Designing a nanobody against a PTS EIIA type-2 domain-containing protein

The starting design is a nanobody, a single antibody domain, set against a PTS EIIA type-2 domain-containing protein from the bacterial candidate phyla. All structures and changes in binding described here are computed, and none is measured in the lab.

Target sequence: MEILDILHPQCVNLNLKAKTKNELFEEMVDMMAAAGLLTNKKTALAAVKEREKLMSTGIGDGVAIPHAKCNAAEHLVAAFGRTGTGINYQSLDDEPVYLIFLLVTPESESSPHVKALARISRLLKHKFLRQSLLEAKTAQEVLDIIRDEDRRI

Starting nanobody sequence: QVQLVESGGGLVQAGGSLRLSCAASGFDSDYFNYGWYRQAPGKEREFVAAINIILEKTYYADSVKGRFTISRDNAKNTVYLQMNSLKPEDTAVYYCAVGAVPLSPVPEEYDYWGQGTQVTVSS

The predicted pose of the binder on its target:
Amino acid sequence: MEILDILHPQCVNLNLKAKTKNELFEEMVDMMAAAGLLTNKKTALAAVKEREKLMSTGIGDGVAIPHAKCNAAEHLVAAFGRTGTGINYQSLDDEPVYLIFLLVTPESESSPHVKALARISRLLKHKFLRQSLLEAKTAQEVLDIIRDEDRRI
Amino acid sequence: QVQLVESGGGLVQAGGSLRLSCAASGFDSDYFNYGWYRQAPGKEREFVAAINIILEKTYYADSVKGRFTISRDNAKNTVYLQMNSLKPEDTAVYYCAVGAVPLSPVPEEYDYWGQGTQVTVSS
Repeated sequence: MEILDILHPQCVNLNLKAKTKNELFEEMVDMMAAAGLLTNKKTALAAVKEREKLMSTGIGDGVAIPHAKCNAAEHLVAAFGRTGTGINYQSLDDEPVYLIFLLVTPESESSPHVKALARISRLLKHKFLRQSLLEAKTAQEVLDIIRDEDRRI
Repeated sequence: QVQLVESGGGLVQAGGSLRLSCAASGFDSDYFNYGWYRQAPGKEREFVAAINIILEKTYYADSVKGRFTISRDNAKNTVYLQMNSLKPEDTAVYYCAVGAVPLSPVPEEYDYWGQGTQVTVSS
């Protein structure tokens, strides 16, 4: 699976307005719903919030991967978000989050869910890639950066 | 598919040390978050420590910070839990698990679990 199979161009936001973790989830889930990718926006948002309560999905180095398995989409879908101001996310390294990949996965797609999380985590290990995403000026640049690095690994 | 086998448990006096091993076979490169959990008699399974072997990040439950160290031997697909300054309260069956999501206490986010190894700390 390639990340661009699940990350749609309409779900790339380079200038998130959210100031808190919960506002971030709302803004990103709203974007996915507006793109027609969710069958139930409220279910998706509630599931992401409930998953976050169990353990922070802020994995460090300015990155978070909020996610949930719930029947709010027909297939696994992802969204990308960036904020310049940083969000207090209670990440593992106690640093603010600037880059966000949010995943919503139907309950029936457990294997794709695990594979997508693993692939996104592996992609974001590289400081060069994180810096490129922070500097990207358009949604297409974000997609190009992700596609090129995903094919290298 | 990944299979996890724990070893290194046993009986030890309070203040002593043990090193647990979690050997993974059938390794899938998409699985890189390893966790140690424990379950004492009559209690729920609780999180002990986790490592993301790609991002090289670790996390510990407050009850074990400074006493336990999670580590990894990449060449052998093995994750370790070094347990020092053991207390009777550490007595439990210790489980290894692996998944893609880092540092989750929720079993459903770890796809594979080991059978467990008993650690008994006598006072």

Numbering runs sequentially along each chain rather than following an antibody scheme. The nanobody's CDR3 loop covers a largely nonpolar surface: A100 and V101 lie on the target helix bearing V114, L117 and A118, P102 and L103 meet the target's loop residues I59, M55 and L92, and P105 and V106 rest on its L54. Nanobody E109 forms a salt bridge with target R51. In CDR1, D28 and D30 pair with the target's positive charges at K115 and R122, while CDR2 reaches its M55, I59, D61, L92 and K125.

Each variant is built on the incumbent, the best design so far, and compared with it. Substitutions are always in the nanobody.

Variant 1. Computed for V101L: tighter binding to the target. This CDR3 position packs against target L117 both before and after. Leucine reaches farther than valine and may fit that nonpolar neighbor better. The pose also shifts, however: nanobody D30 and K57 gain salt bridges to target K125 and D94, while nanobody Y31 and F32 lose packing on the helix. The benefit therefore need not be local. V101L is carried forward.

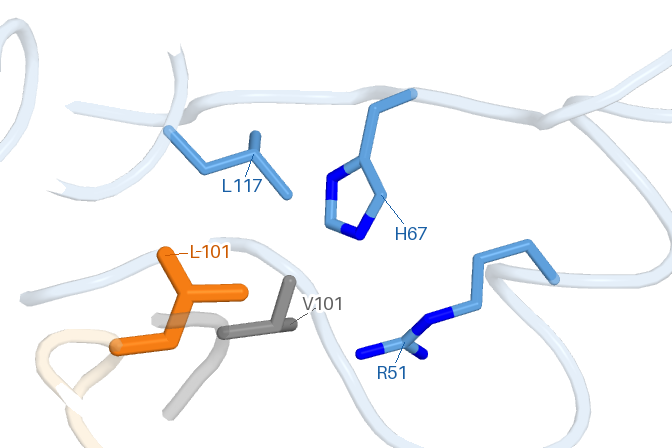
V101L beside target R51, H67 and L117, with the old side chain in gray, the new one in orange and target residues in blue. These views use one predicted model apiece and draw its polar contacts as dashes; the text follows the consensus of the predictions, so the two can differ.

Variant 2. The substitution is P105T, and the predicted verdict is destabilizing for binding. In CDR3, proline packs on target L54 and M55, whereas threonine only grazes them. The pose moves and the newly gained salt bridges disappear. Proline's ring offers both a nonpolar surface and a restrained backbone, and either could be what threonine lacks. The incumbent stays.

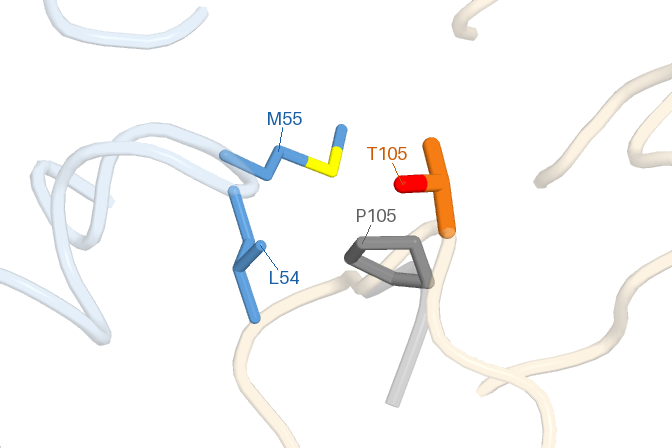
P105T with target L54 and M55.

Variant 3. There is reason to expect that A100P makes binding much stronger. In the incumbent, this CDR3 alanine packs on target A118 and makes a backbone hydrogen bond to target S121. Proline keeps both and extends the packing to V114 and L117. Nearby, nanobody Y31 settles on target A118 and nanobody D111 on target V114, although some contacts elsewhere are lost. The compact ring probably fills space against the helix while stiffening the loop. The incumbent now carries A100P+V101L.

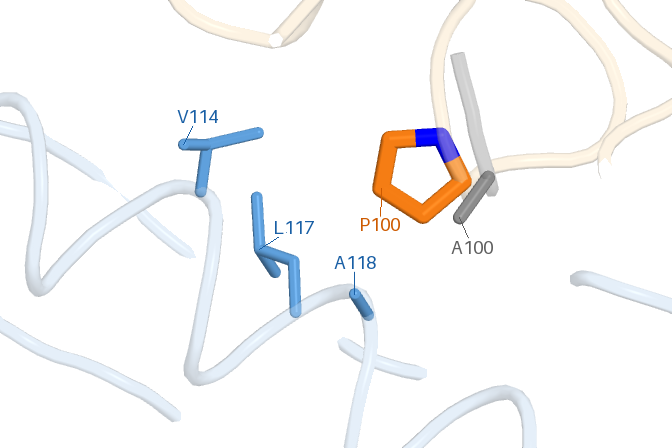
A100P with target V114, L117 and A118.

Variant 4. Against the target, P100I+L101I makes for a far worse predicted binder. I100 packs on target A118, S121 and R122, giving up V114, L117 and the backbone hydrogen bond. I101 still meets target L117, but the helix contacts of nanobody Y31 with A118 and D111 with V114 are gone. Adjacent side chains that branch close to the backbone may seat the loop differently, though the blame cannot be divided between them. Neither is kept.

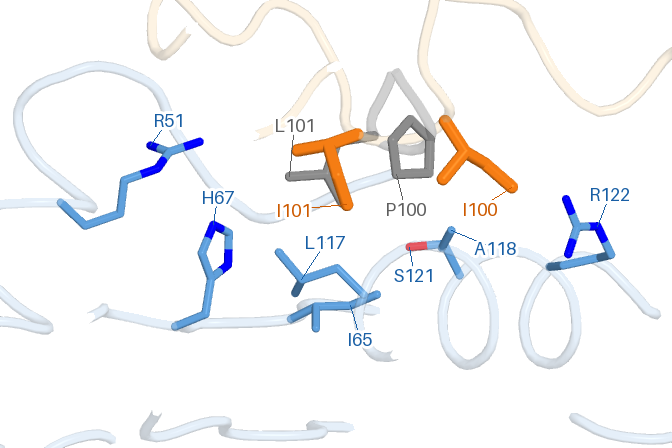
P100I+L101I with target residues including L117, A118, S121 and R122.

Variant 5. Carrying L101V+E109D, the modelled complex appears much less stable than the incumbent. V101 retains target L117 and adds H67, a strand residue. Farther along CDR3, D109 preserves glutamate's salt bridge to target R51 and its hydrogen bond and packing with H67, but loses L117. Both side chains are shorter, which might loosen the fit around L117. New contacts elsewhere do not make up the loss, and this pair alone cannot show which substitution is responsible. The incumbent stands.

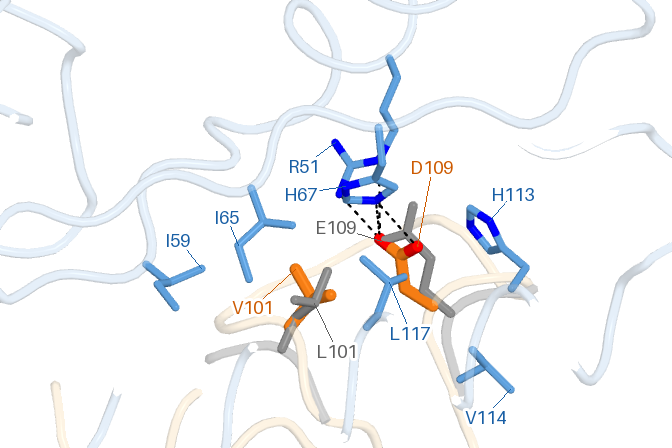
L101V+E109D with target residues including R51, H67 and L117.

Variant 6. Computed for E109N: far weaker binding. Glutamate pairs with target R51, hydrogen bonds to H67 and packs on H67 and L117. With asparagine, the complex has no reliable pose from which to read contacts. Asparagine is shorter and uncharged, so loss of the salt bridge is a plausible cause. E109 remains.

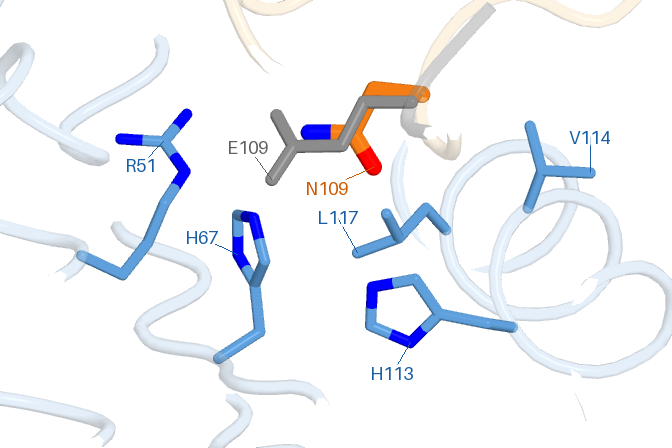
E109N laid onto the incumbent's pose, with target residues including R51, H67 and L117.

Variant 7. For L103I, the predicted effect on binding is destabilizing. This CDR3 leucine spans target M55 and L92, while isoleucine keeps only M55. Nanobody L101 also loses its packing on target L117. The two side chains have the same composition and differ in where they branch, suggesting that shape matters here beyond hydrophobicity. L103 is retained.

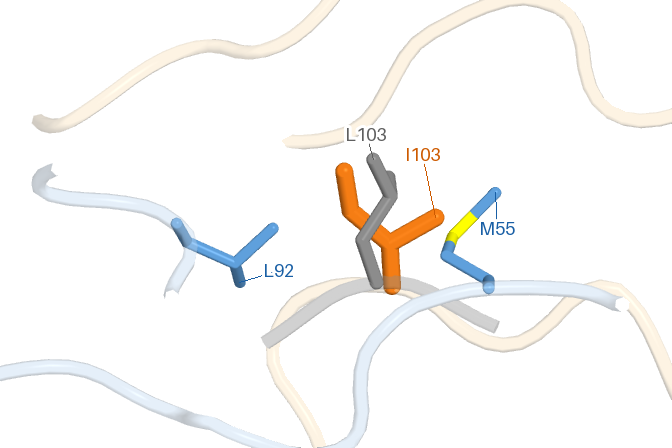
L103I with target M55 and L92.

Variant 8. Y31K+Y110W is expected to make binding much weaker. In the incumbent, Y31 of CDR1 packs on target A118, and Y110 of CDR3 just brushes target V114. The variant cannot be placed on the target with confidence. A charged lysine may be unwelcome near this lysine- and arginine-bearing helix, or tryptophan may be too bulky, but the pair does not separate these possibilities. Both tyrosines stay.

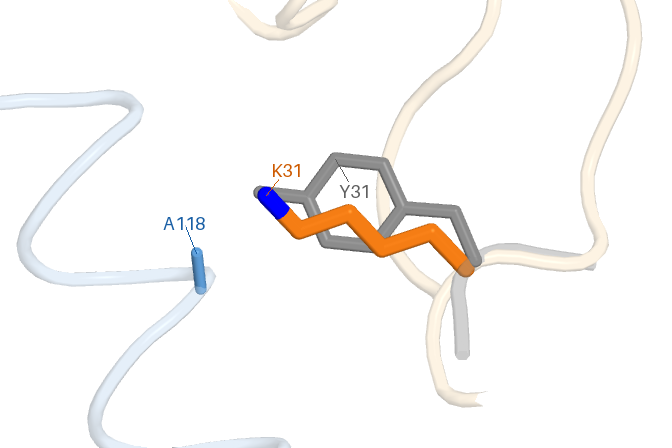
Y31K laid onto the incumbent's pose, with target A118.

Variant 9. P102F makes for a worse binder in the prediction. This CDR3 proline packs on target I59 and L92. Phenylalanine keeps I59 and reaches T57, H67 and L117, but leaves L92. Touching more of the target evidently does not guarantee a better fit, and the loss of L92 or of proline's backbone restraint may outweigh the additions. The incumbent is unchanged.

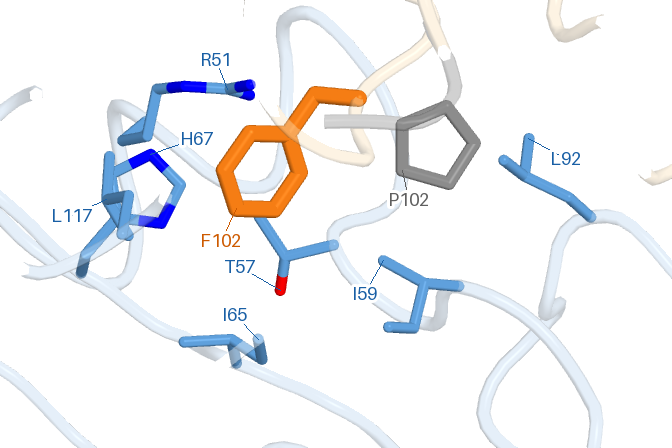
P102F with target residues including T57, I59, H67, L92 and L117.

Variant 10. Carrying E109D alone, the modelled complex appears about as stable as the incumbent. Aspartate preserves the contacts with target R51, H67 and L117 and adds a hydrogen bond to H113. Since aspartate is tolerated and the similarly sized asparagine is not, negative charge seems to matter more than length. This also points to L101V, alone or through the combination, as the source of the loss in variant 5. With no clear gain, E109 stays.

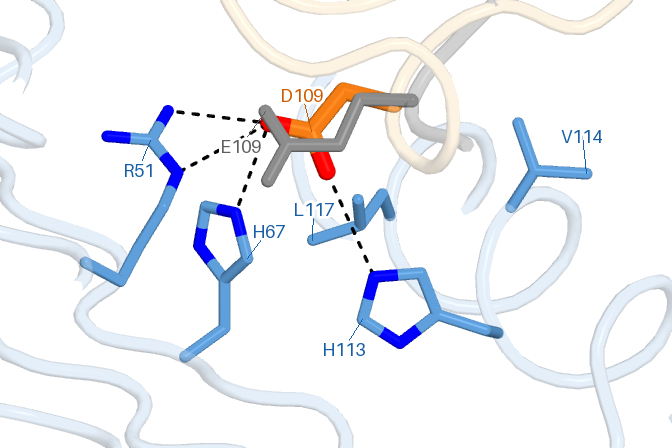
E109D with target residues including R51, H67, H113 and L117.

Variant 11. Computed for S104L: much weaker binding. This CDR3 serine makes only glancing contact with target R51 and M55, yet with leucine no dependable pose emerges. The contacts do not explain so large an effect. There may be little room here, or serine may support the loop's shape. S104 is kept.

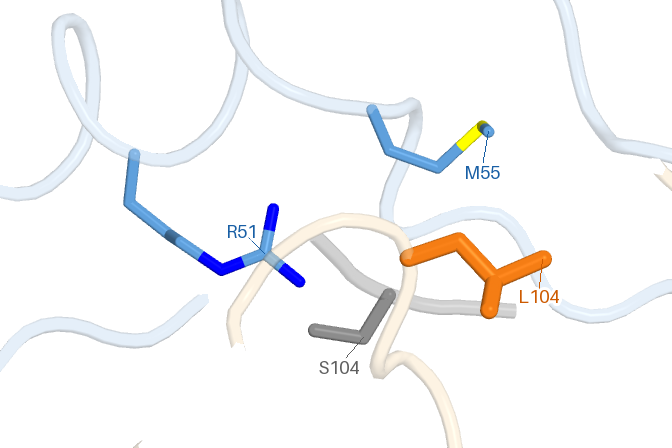
S104L with target R51 and M55.

Variant 12. The substitution is P105G, and the prediction is strongly destabilizing for binding. The incumbent's proline packs on target M55, which glycine hardly reaches. Glycine removes the side chain and frees the backbone. Together with P105T, this suggests that the position benefits from proline's nonpolar ring, its rigidity, or both. P105 remains.

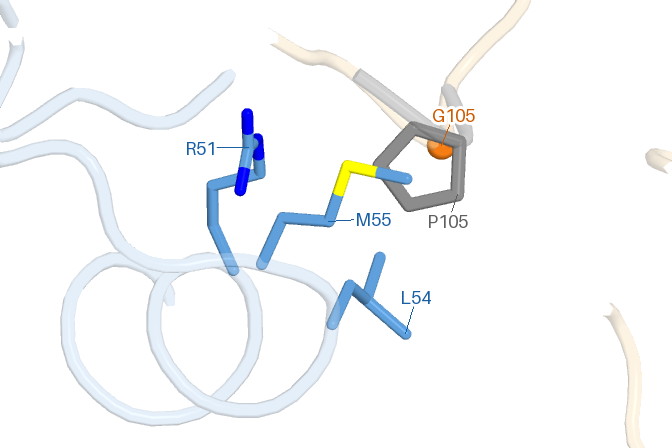
P105G with target R51, L54 and M55.

Variant 13. There is reason to expect that Y31L weakens binding greatly. Tyrosine packs on target A118, whereas leucine finds no lasting contact with the target. A new contact between nanobody Y59 and target L92 does not compensate. Tyrosine's long, flat side chain may be needed to reach the helix, which would also fit variant 8 without proving its cause. The incumbent holds.

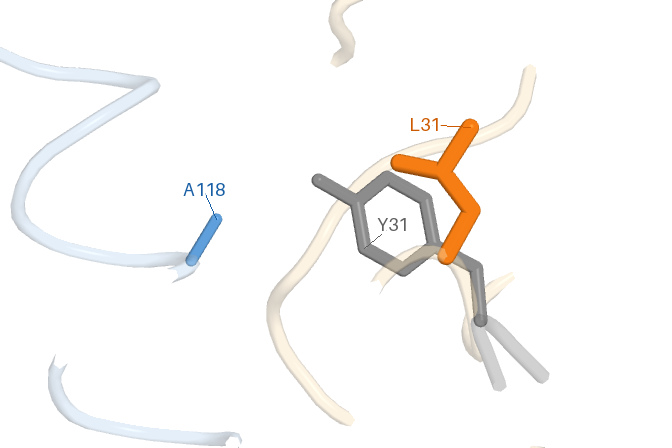
Y31L with target A118.

Variant 14. Against the target, F32D+P107E makes for a better predicted binder. Position 32 in CDR1 only skims target K125 with either side chain, and position 107 in CDR3 has no persistent target contact before or after. Elsewhere, nanobody E108 gains packing on target K69, and nanobody D111 gains a salt bridge to target K115. Added negative charge may suit this positively charged site, or the loops may settle differently. Direct contacts do not explain the gain, and neither substitution can be credited alone. Both join the incumbent.

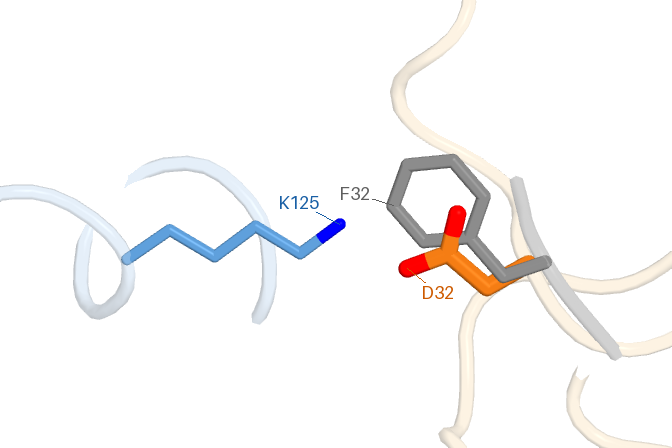
F32D with target K125.

Variant 15. With S29E, the modelled complex appears about as stable as the incumbent. This CDR1 serine by now has no regular contact with the target, and glutamate only approaches the edge of target R122, without a salt bridge. An extra acid near a positive residue apparently does not help automatically. S29E is not adopted.

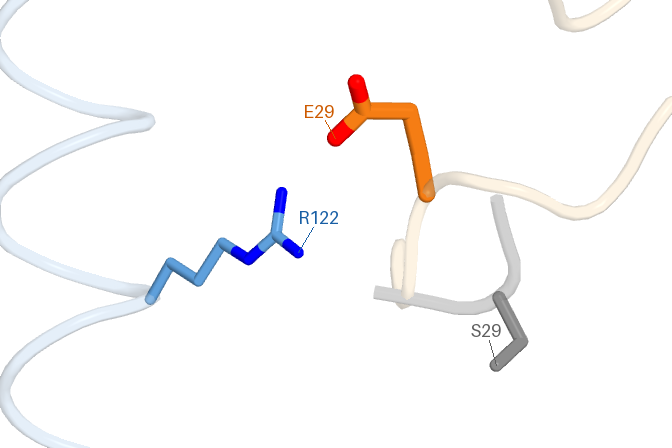
S29E with target R122.

Variant 16. Computed for L101I+V106S: weaker binding. I101 keeps target L117 and adds H67. At CDR3 position 106, valine packs on target R51, while the smaller, polar serine scarcely touches it. Nanobody P105 regains target L54, but this is not enough. Lost packing on the arginine or altered branching at 101 could be responsible, as neither is tested alone. The incumbent is retained.

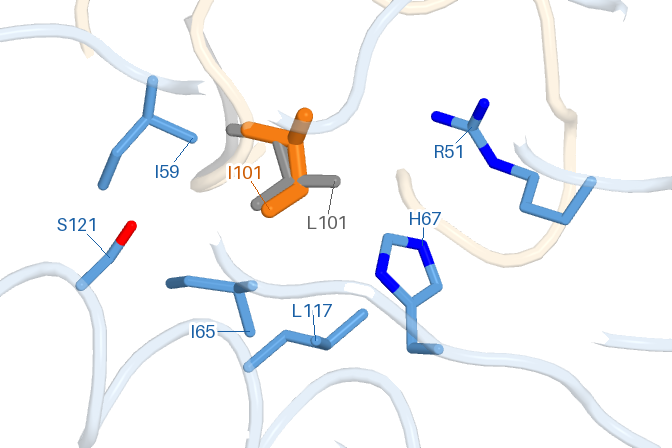
L101I with target residues including H67 and L117.

The best design overall is variant 14, which carries F32D+A100P+V101L+P107E relative to the start. It is predicted to bind far better than the starting design, with a confidently modelled interface.

Final nanobody sequence: QVQLVESGGGLVQAGGSLRLSCAASGFDSDYDNYGWYRQAPGKEREFVAAINIILEKTYYADSVKGRFTISRDNAKNTVYLQMNSLKPEDTAVYYCAVGPLPLSPVEEEYDYWGQGTQVTVSS

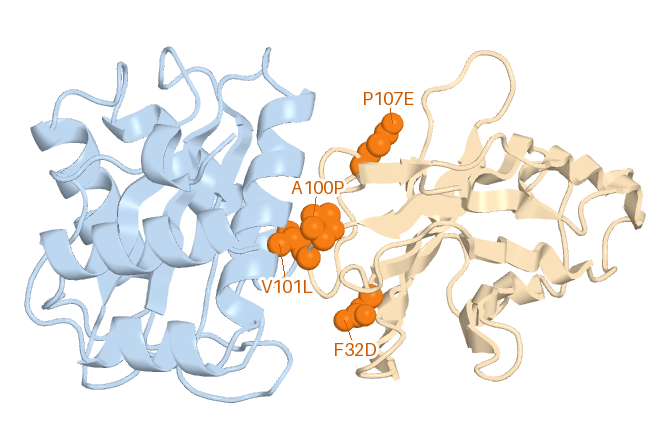
The whole final complex, with the target in pale blue, the nanobody in pale orange and the side chains that differ from the start as orange spheres.

For this target, the predictions favor a closely fitted, proline-rich CDR3 on the nonpolar surface. Nanobody P100 covers the target helix at V114, L117 and A118, with L101 against L117 and Y31 of CDR1 against A118. Over the target's loops, the favored residues are P102 on I59 and L92, L103 across M55 and L92, and P105 on M55. A small serine at 104 is preferred to leucine.

Around this core, the predictions favor acids that meet specific positive partners. Nanobody position 109 needs glutamate or aspartate facing target R51 and H67, and in the final model nanobody D30 and D111 pair with target R122 and K115. F32D+P107E is favored as a pair. The changes to avoid are neutralizing 109, replacing the prolines at 102 or 105, enlarging 104, trading Y31 for leucine, and assuming that valine or isoleucine can stand in for the CDR3 leucines.